# Designing a minibinder for the flagellar assembly factor FliW

Target, bacterial FliW: MMTSNAIETTRFGSVEFDVQDVVSFRGGLLGFPDAERFIVLQHKEGSPFCWLQSVQLGDLAFLVIDPAHYVPTYAPEMPSEVASELELSEDSARLVYTIVTIPKGDPEGMTLNLAGPLLVNLDNRMAKQVVVEDHRYPIRYKVFEESKQGQPAA

Starting binder, a helical chain of 90 residues: MSEFERLMRIFRSVYGLMAKKYSKKTRRRLRRNEKKYEKAFEKEAKKYFKQDPKADLEEAIIDLIGAIIQYFREEEEEEDEEEEEEEEEQ

Predicted complex (target, then binder):
């Protein structure tokens, strides 16, 4: 039976997708509460960057990356109510993404939103943007700025 | 300055900034190999603008950052292999 759909997108043109690959964000994303259904598109084959493309709004997509590429010690405490909401257990397969902002014409100002990670339960494709209140994990974590407090190993 | 030339200047700046996040040993290797990776990226960037002459800088910047992340991953893997060899020899 037909299990795929298509959406016209601003960035990628017509994108066909399998409904089984749709990730459902409980309550949408911060600032976009009605945008709940997304697919994950690799930016390019082999790229660490992905696009979280709305299947409801073709002009809505977020650049995302696994924060471990820049903050290998990233380990925010996740509220227990989020785990219950996503039906996560200790054996659940999961992904963590962070939204990437690259200022126009200034890639040196690239930031990750470490305060609002996207937690995905891969077993059921339920997801949520989690609010993390931890001063180590700012909304605008500048990836390329020389960090005196976040010094890499010496 | 063309968009291509601007992209290559940005590559060098971002490469240097990202390298500072690594250990002194890894950082030395990354800086030693910078021209090699710059030339490899230049080759891909030329193909990019040839395939899409109207491409904006945003997508090229995403590709640039992604390429640097992968080059650094390759150097990190080589360093790990060298450390394993040194441990086996001791």
């Amino acid at each position: 039976m037909m299990t795929s759909n298509a959406i016209e997108t601003t960035r990628f043109g017509s994108v066909e997708f399998d409904v089984q690959d749709v990730v459902s964000f409980r309550g949408g994303l911060l600032g976009f509460p009605d945008a709940e259904r997304f697919i994950v598109l690799q930016h390019k084959e082999g790229s660490p960057f992905c696009w979280l493309q709305s299947v409801q709004l073709g002009d809505l997509a977020f650049l995302v990356i696994d924060p471990a590429h820049y903050v290998p010690t990233y380990a925010p405490e996740m509220p227990s109510e989020v785990a219950s909401e996503l039906e996560l257990s200790e054996d659940s397969a999961r992904l963590v993404y962070t939204i990437v902002t690259i200022p126009k014409g200034d890639p040196e100002g690239m930031t990750l939103n470490l305060a609002g990670p996207l937690l995905v339960n891969l077993d059921n494709r339920m997801a949520k943007q989690v609010v993390v209140e931890d001063h180590r994990y700012p909304i605008r974590y500048k990836v390329f700025e020389e960090s005196k407090q976040g010094q890499p190993a010496a | 300055m063309s968009e291509f030339e601007r992209l290559m200047r940005i590559f060098r700046s971002v490469y240097g900034l990202m390298a500072k996040k690594y250990s002194k040993k890894t950082r030395r290797r990354l800086r030693r190999n910078e021209k090699k990776y710059e030339k490899a990226f230049e080759k891909e960037a030329k193909k990019y603008f040839k395939q899409d002459p109207k491409a904006d800088l945003e997508e090229a910047i995403i590709d640039l950052i992604g390429a640097i992340i992968q080059y650094f991953r390759e150097e990190e893997e080589e360093e790990d292999e060298e450390e394993e060899e040194e441990e086996e020899e001791q």

The site on FliW combines nonpolar side chains, including Phe49, Trp51, Leu63, Pro107 and Phe144, with polar ones such as Arg11, His43, Lys44 and Glu108. Much of it lies in loops. The starting binder meets it with its first and third helices.

All structures and outcomes here are computed by a prediction model, and real binding may differ. Each candidate is built on the best design so far and compared with it.

## Leucine in place of Ile65

With leucine in place of Ile65, in the binder's third helix, computed binding goes up sharply. Isoleucine rests against FliW's Phe49, Met110 and Phe144, whereas leucine lies against Phe49 and Ile102. Leucine branches farther from the backbone, a shape that probably fits this hydrophobic patch better. The change is kept.

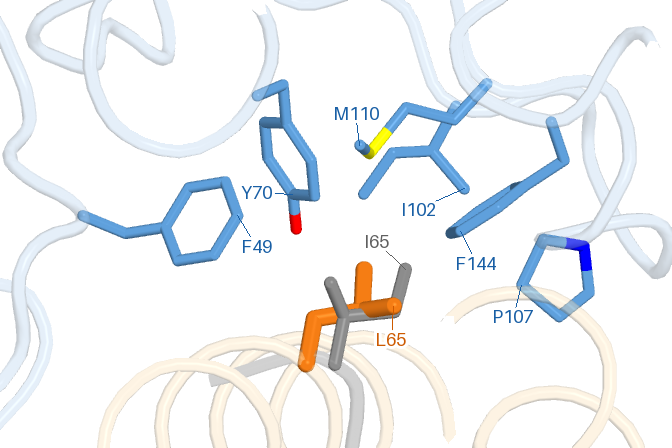
Leucine (orange) in place of Ile65 (gray), with target residues in blue, including Phe49, Ile102, Met110 and Phe144. Each close-up shows one of several predicted models, with close polar atoms joined by dashes; some don't hold up in repeat predictions, and the text doesn't count them.

## Asparagine in place of Lys21

Asparagine in place of Lys21, in the first helix, is expected to reduce affinity. Lysine donates a hydrogen bond to the backbone of FliW's Val143, which asparagine only grazes, probably because it is shorter. Lys21 stays.

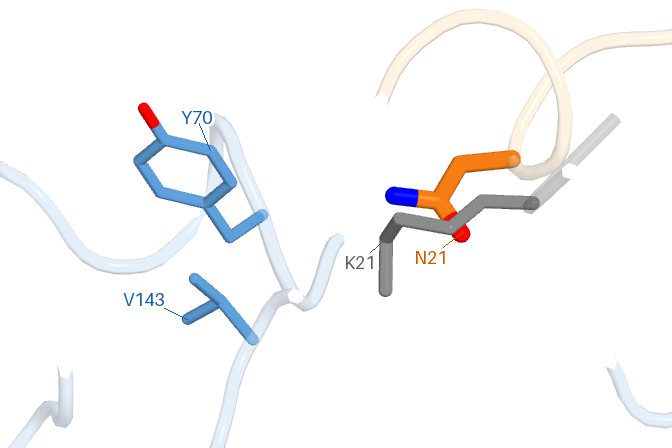
Asparagine in place of Lys21, with the target's Tyr70 and Val143.

## Leucine in place of Ile10

The predicted effect of leucine in place of Ile10, in the first helix, is strongly positive. Either side chain sits against FliW's Pro107, but the binder's Val14 now reaches that proline too, and its Glu58 gains contact with the target's Lys104 and a hydrogen bond to the Gly105 backbone. Leucine seems to let both helices settle against this loop, and it is carried forward.

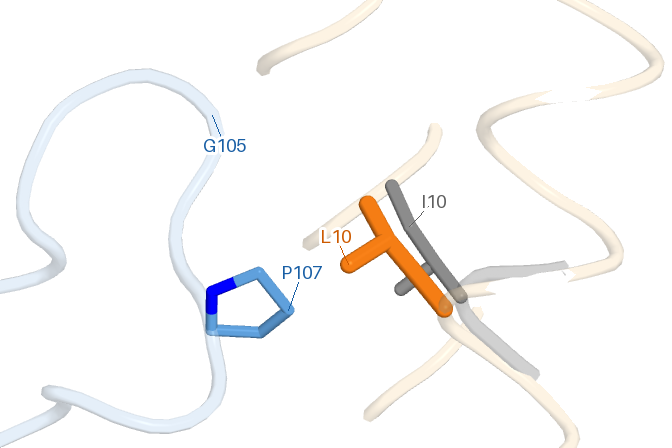
Leucine in place of Ile10, with the target's Gly105 and Pro107.

## Lysine in place of Ser13, asparagine in place of Gln70

Combining lysine in place of Ser13 with asparagine in place of Gln70 is computed to be favorable. Serine's hydrogen bond to FliW's Glu108 gives way to a salt bridge, with the lysine chain lying along the glutamate. In the third helix, asparagine hydrogen-bonds to the backbone of the target's Gly46, which glutamine only brushes. Either change could account for the gain, and both are kept.

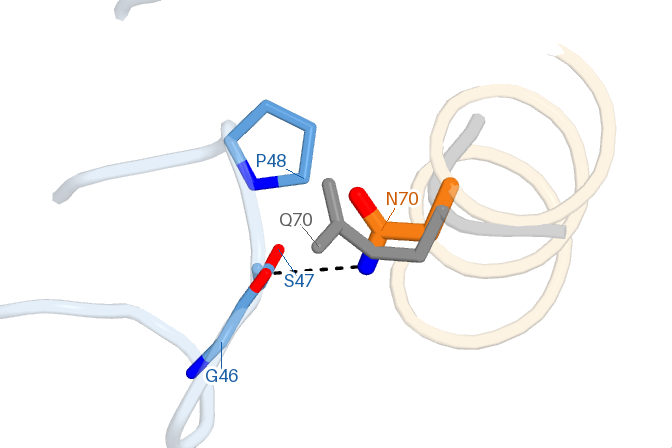
Asparagine in place of Gln70, with the target's Gly46, Ser47 and Pro48.

## Glutamine in place of Arg27

Glutamine in place of Arg27 leaves computed binding about the same. This position in the second helix has no lasting contact with FliW either way, which may be why removing the charge matters little. The change is not adopted.

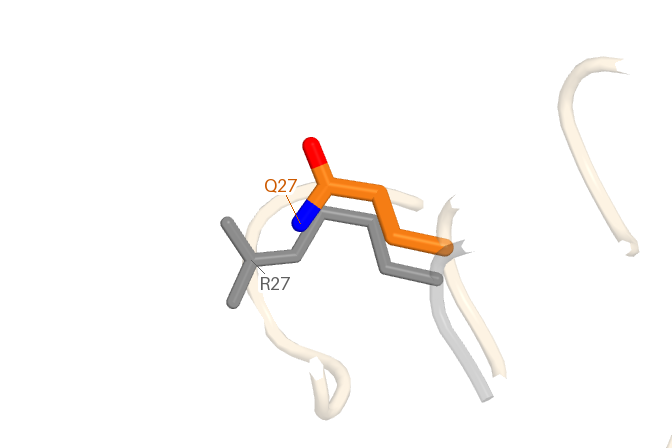
Glutamine in place of Arg27, with no target residue close enough to show.

## Lysine in place of Glu77

With lysine in place of Glu77, late in the third helix, the predicted effect is neutral. Neither residue engages the target consistently. The binder's Ile69 picks up contact with FliW's Phe49 without evident benefit, and Glu77 remains.

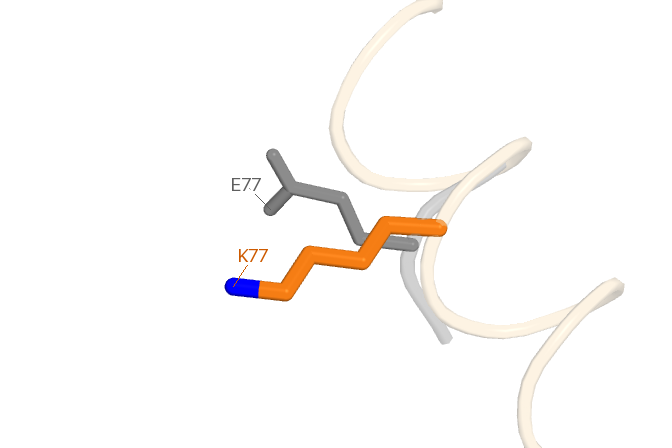
Lysine in place of Glu77, with no target residue in range.

## Methionine in place of Arg73

Methionine in place of Arg73, in the third helix, is computed to be strongly unfavorable. It lies against FliW's His69, which arginine hardly reaches, so the local contacts do not explain the result. Farther off, the binder's Leu17 parts from the target's Glu108, and its Glu58 from Lys104 and Gly105, suggesting a change in how the binder sits. Arginine is retained.

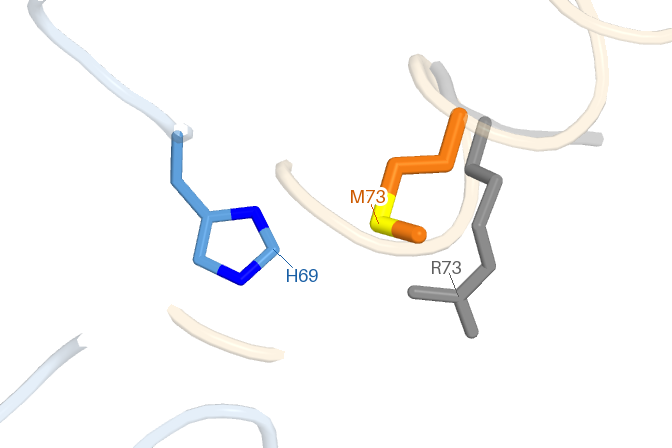
Methionine in place of Arg73, with the target's His69.

## Phenylalanine in place of Tyr22, aspartate in place of Glu59

Computed binding goes down steeply with phenylalanine in place of Tyr22 and aspartate in place of Glu59. Loop position 22 makes no stable target contact with either ring. In the third helix, aspartate preserves the salt bridge to FliW's Arg11 and adds contact with His43.

Elsewhere, the binder's Glu58 trades the target's Lys104 and Gly105 for Arg11, its Val14 leaves Pro107, and its Arg73 hydrogen-bonds to His69. This candidate alone cannot show which change is responsible, and both are dropped.

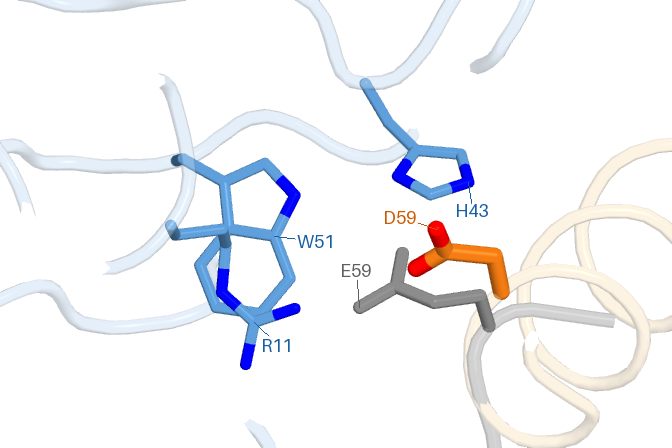
Aspartate in place of Glu59, with the target's Arg11, His43 and Trp51.

## Valine in place of Glu38, aspartate in place of Glu59

Valine in place of Glu38, together with aspartate in place of Glu59, is expected to leave affinity essentially unchanged. Position 38, in the second helix, has no steady partner on FliW. Aspartate again pairs with Arg11 and touches His43, now also hydrogen-bonding to it through the backbone. Its tolerance here points to Phe22 as the likelier problem in the previous candidate. Neither change is kept.

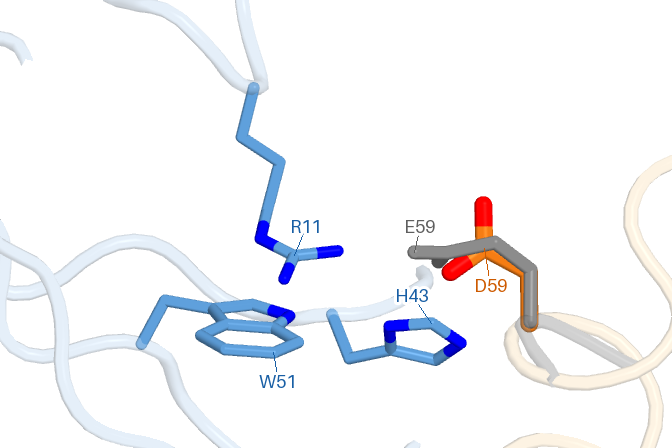
Aspartate in place of Glu59 in this candidate, beside the target's Arg11, His43 and Trp51.

## Asparagine in place of Lys21, methionine in place of Arg73

For asparagine in place of Lys21 plus methionine in place of Arg73, the predicted effect is strongly negative. In the best design so far, Lys21 leans on FliW's Tyr70 and hydrogen-bonds to the backbones of Tyr70 and Val143. Asparagine keeps the Tyr70 bond and touches Pro72, while position 73 loses its faint contact with His69.

The whole binder shifts. Its Leu10 and Val14 leave the target's Pro107, Leu10 moves to Glu108 and Phe144, and Arg9 replaces Lys13 as the salt-bridge partner of Glu108. Each change is also unfavorable alone, and the pair is discarded.

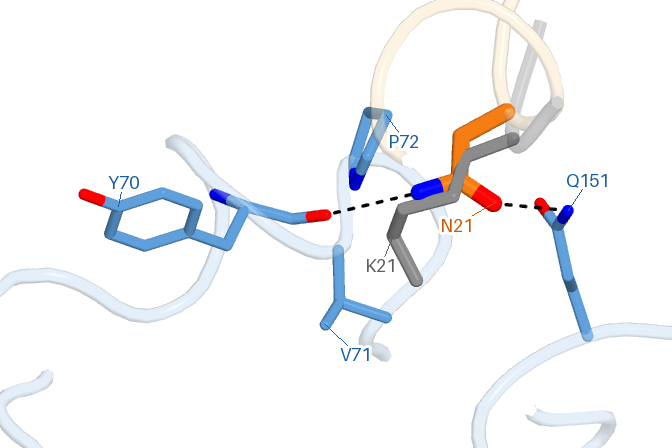
Asparagine in place of Lys21, with the old binder laid onto the new pose, near the target's Tyr70, Val71, Pro72 and Gln151.

## Serine in place of Lys20

Computed binding holds roughly steady with serine in place of Lys20. Unlike its neighbor Lys21, this first-helix position has no persistent contact with FliW before or after the change. Lysine stays.

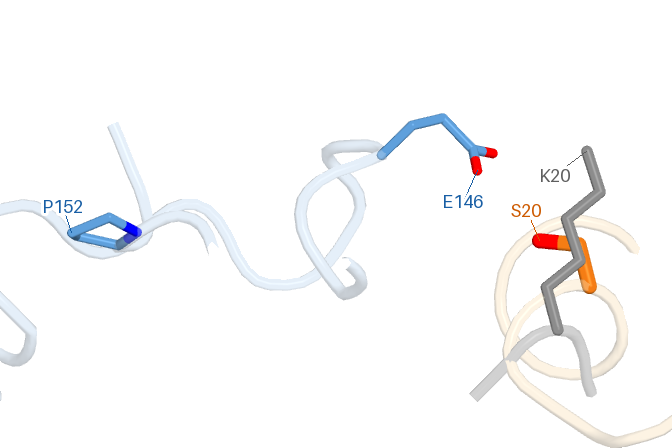
Serine in place of Lys20, with the target's Glu146 and Pro152.

## Alanine in place of Leu17, phenylalanine in place of Tyr22

Alanine in place of Leu17 with phenylalanine in place of Tyr22 is expected to reduce affinity greatly. From the first helix, leucine spans FliW's Glu108 and Phe144, but the small alanine reaches only Phe144. The binder's Ile69 gains contact with Phe49, and position 22 still has no steady partner. Lost packing is a plausible cause, but Phe22 is already suspect, so alanine cannot be singled out. Both are set aside.

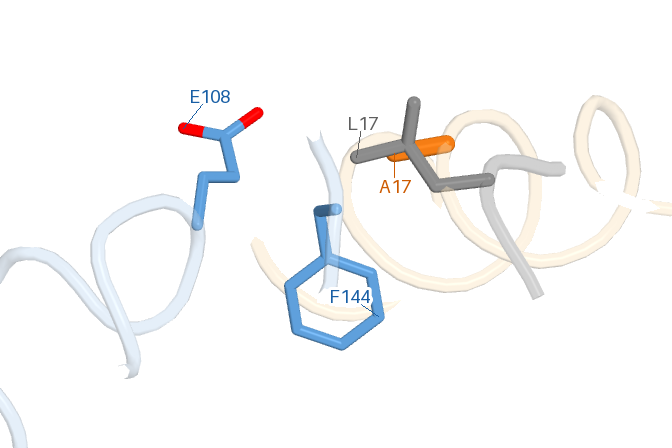
Alanine in place of Leu17, with the target's Glu108 and Phe144.

## Glutamine in place of Ile62, isoleucine in place of Leu65

Glutamine in place of Ile62 and isoleucine in place of Leu65 are computed to be highly unfavorable together, and the binder can no longer be placed reliably. Beforehand, Ile62 nestles among FliW's His43, Phe49, Trp51 and Leu63, while Leu65 by now touches Phe49, Ile102, Pro107, Met110 and Phe144. A polar amide probably suits this largely nonpolar pocket poorly, but the candidate also undoes an earlier large gain at position 65. Neither change is carried forward.

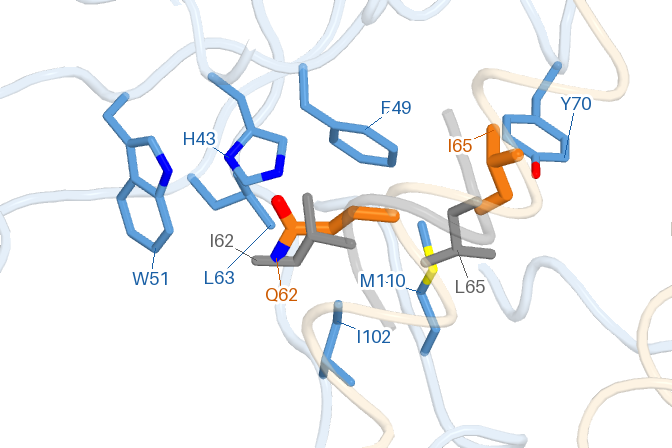
Glutamine in place of Ile62 and isoleucine in place of Leu65, with target residues including Phe49, Trp51, Leu63 and Ile102.

## Tyrosine in place of Glu58

Tyrosine in place of Glu58, in the third helix, has little predicted effect. Glutamate touches FliW's Lys104 and hydrogen-bonds to the Gly105 backbone. The aromatic ring instead lies against Trp51 and Ile102, and the binder's Ile61 also reaches Ile102. Hydrophobic packing apparently makes up for the lost polar contacts. Glu58 is retained.

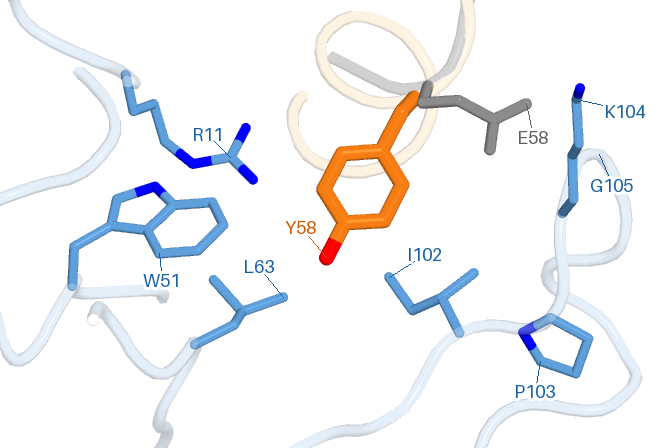
Tyrosine in place of Glu58, with target residues including Trp51, Ile102, Lys104 and Gly105.

## Alanine in place of Val14

With alanine in place of Val14, in the first helix, computed binding goes down markedly. Valine fits against FliW's Pro107 and Phe144, whereas alanine merely skims Phe144. The binder's Leu65 also loses Ile102, and its Glu58 moves from Lys104 and Gly105 to Arg11. Valine's bulk probably supports the surrounding packing, and it stays.

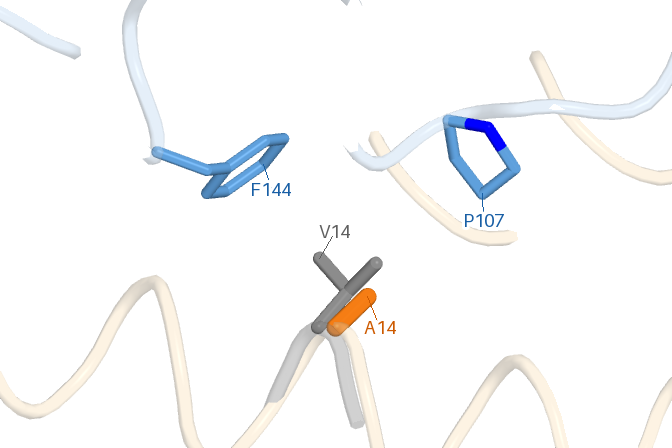
Alanine in place of Val14, with the target's Pro107 and Phe144.

## Tyrosine in place of Lys21

The predicted effect of tyrosine in place of Lys21 is strongly negative. Tyrosine still hydrogen-bonds to the backbone of FliW's Val143 but gives up the bond and packing with Tyr70, and the binder's Leu65 loses Met110. Taken with the asparagine results, this suggests that a long, flexible, charged donor suits these backbone groups best. Lysine remains.

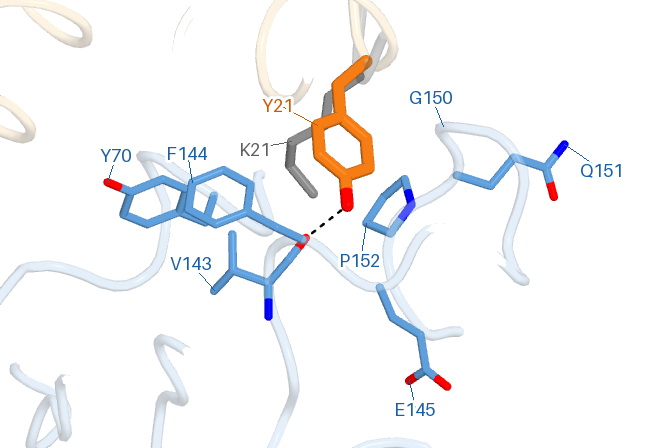
Tyrosine in place of Lys21, with target residues including Tyr70, Val143 and Phe144.

## Valine in place of Ile61

Valine in place of Ile61, in the third helix, is expected to reduce affinity substantially. Isoleucine covers FliW's Gly105 and Pro107, while valine, a carbon smaller, meets only Pro107. The binder's Val14, Leu17 and Glu58 also lose contact with Pro107, Glu108 and Lys104, respectively. The extra carbon seems to help seat this whole loop, so Ile61 stays.

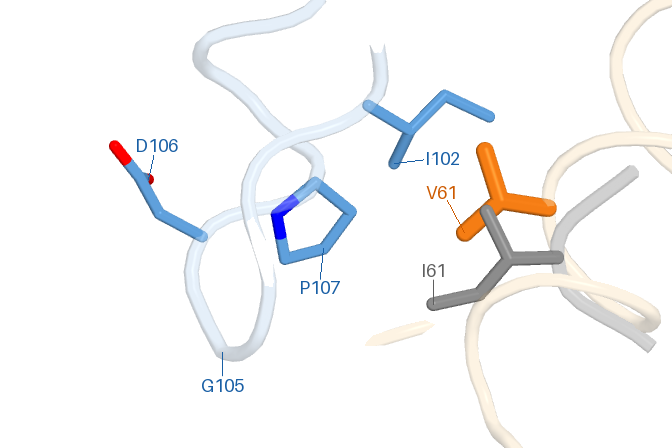
Valine in place of Ile61, with the target's Ile102, Gly105, Asp106 and Pro107.

## Leucine in place of Glu59

Leucine in place of Glu59 is computed to be roughly neutral. The salt bridge with FliW's Arg11 disappears, and leucine rests against His43. Either the bridge contributes little or the new packing offsets it. The change is not adopted.

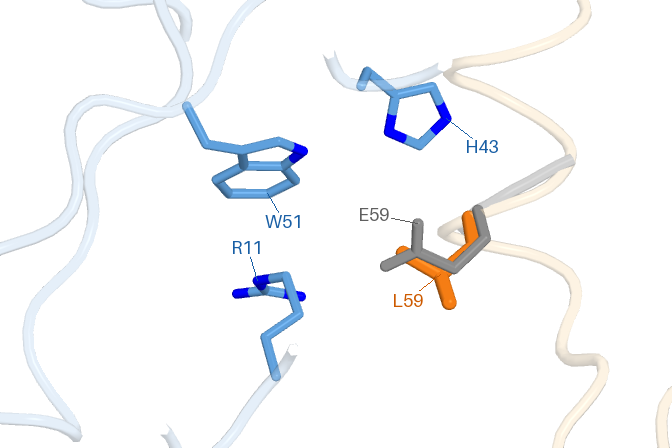
Leucine in place of Glu59, with the target's Arg11, His43 and Trp51.

## The final design

The best design overall carries leucine in place of Ile10 and Ile65, lysine in place of Ser13, and asparagine in place of Gln70. Its predicted binding is far stronger than that of the starting binder, and its interface is modelled with confidence.

Final sequence: MSEFERLMRLFRKVYGLMAKKYSKKTRRRLRRNEKKYEKAFEKEAKKYFKQDPKADLEEAIIDLLGAIINYFREEEEEEDEEEEEEEEEQ

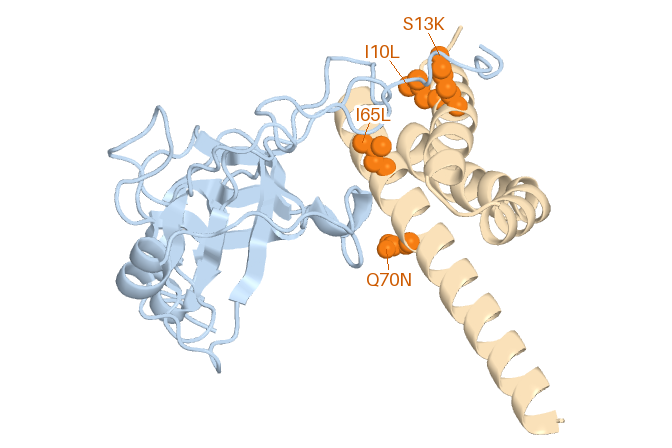
The final complex, with FliW pale blue, the binder pale orange and the side chains that differ from the start as orange spheres.

## What FliW wants from a binder

The predictions favor closely fitted aliphatic side chains at the center of the interface. Leucine is preferred to isoleucine at binder position 10, against FliW's Pro107, and at position 65, between Phe49, Ile102 and Phe144. The binder's Val14 and Ile61 appear to need their bulk beside Pro107. Its Leu17 and Ile62 also look worth keeping, though they are only changed alongside other residues.

Around this core, the predictions favor the binder's Lys21 against the backbone of FliW's Tyr70 and Val143, and, as a pair, Lys13 facing Glu108 and Asn70 facing Gly46. Binder positions 58 and 59 tolerate either acidic side chains or the larger nonpolar contacts of tyrosine and leucine, respectively. The changes tried at 20, 27, 38 and 77 make little difference.

The predictions argue against shrinking the core side chains, asparagine or tyrosine at 21, and methionine at 73. Less certainly, they also disfavor glutamine at 62 and phenylalanine at 22.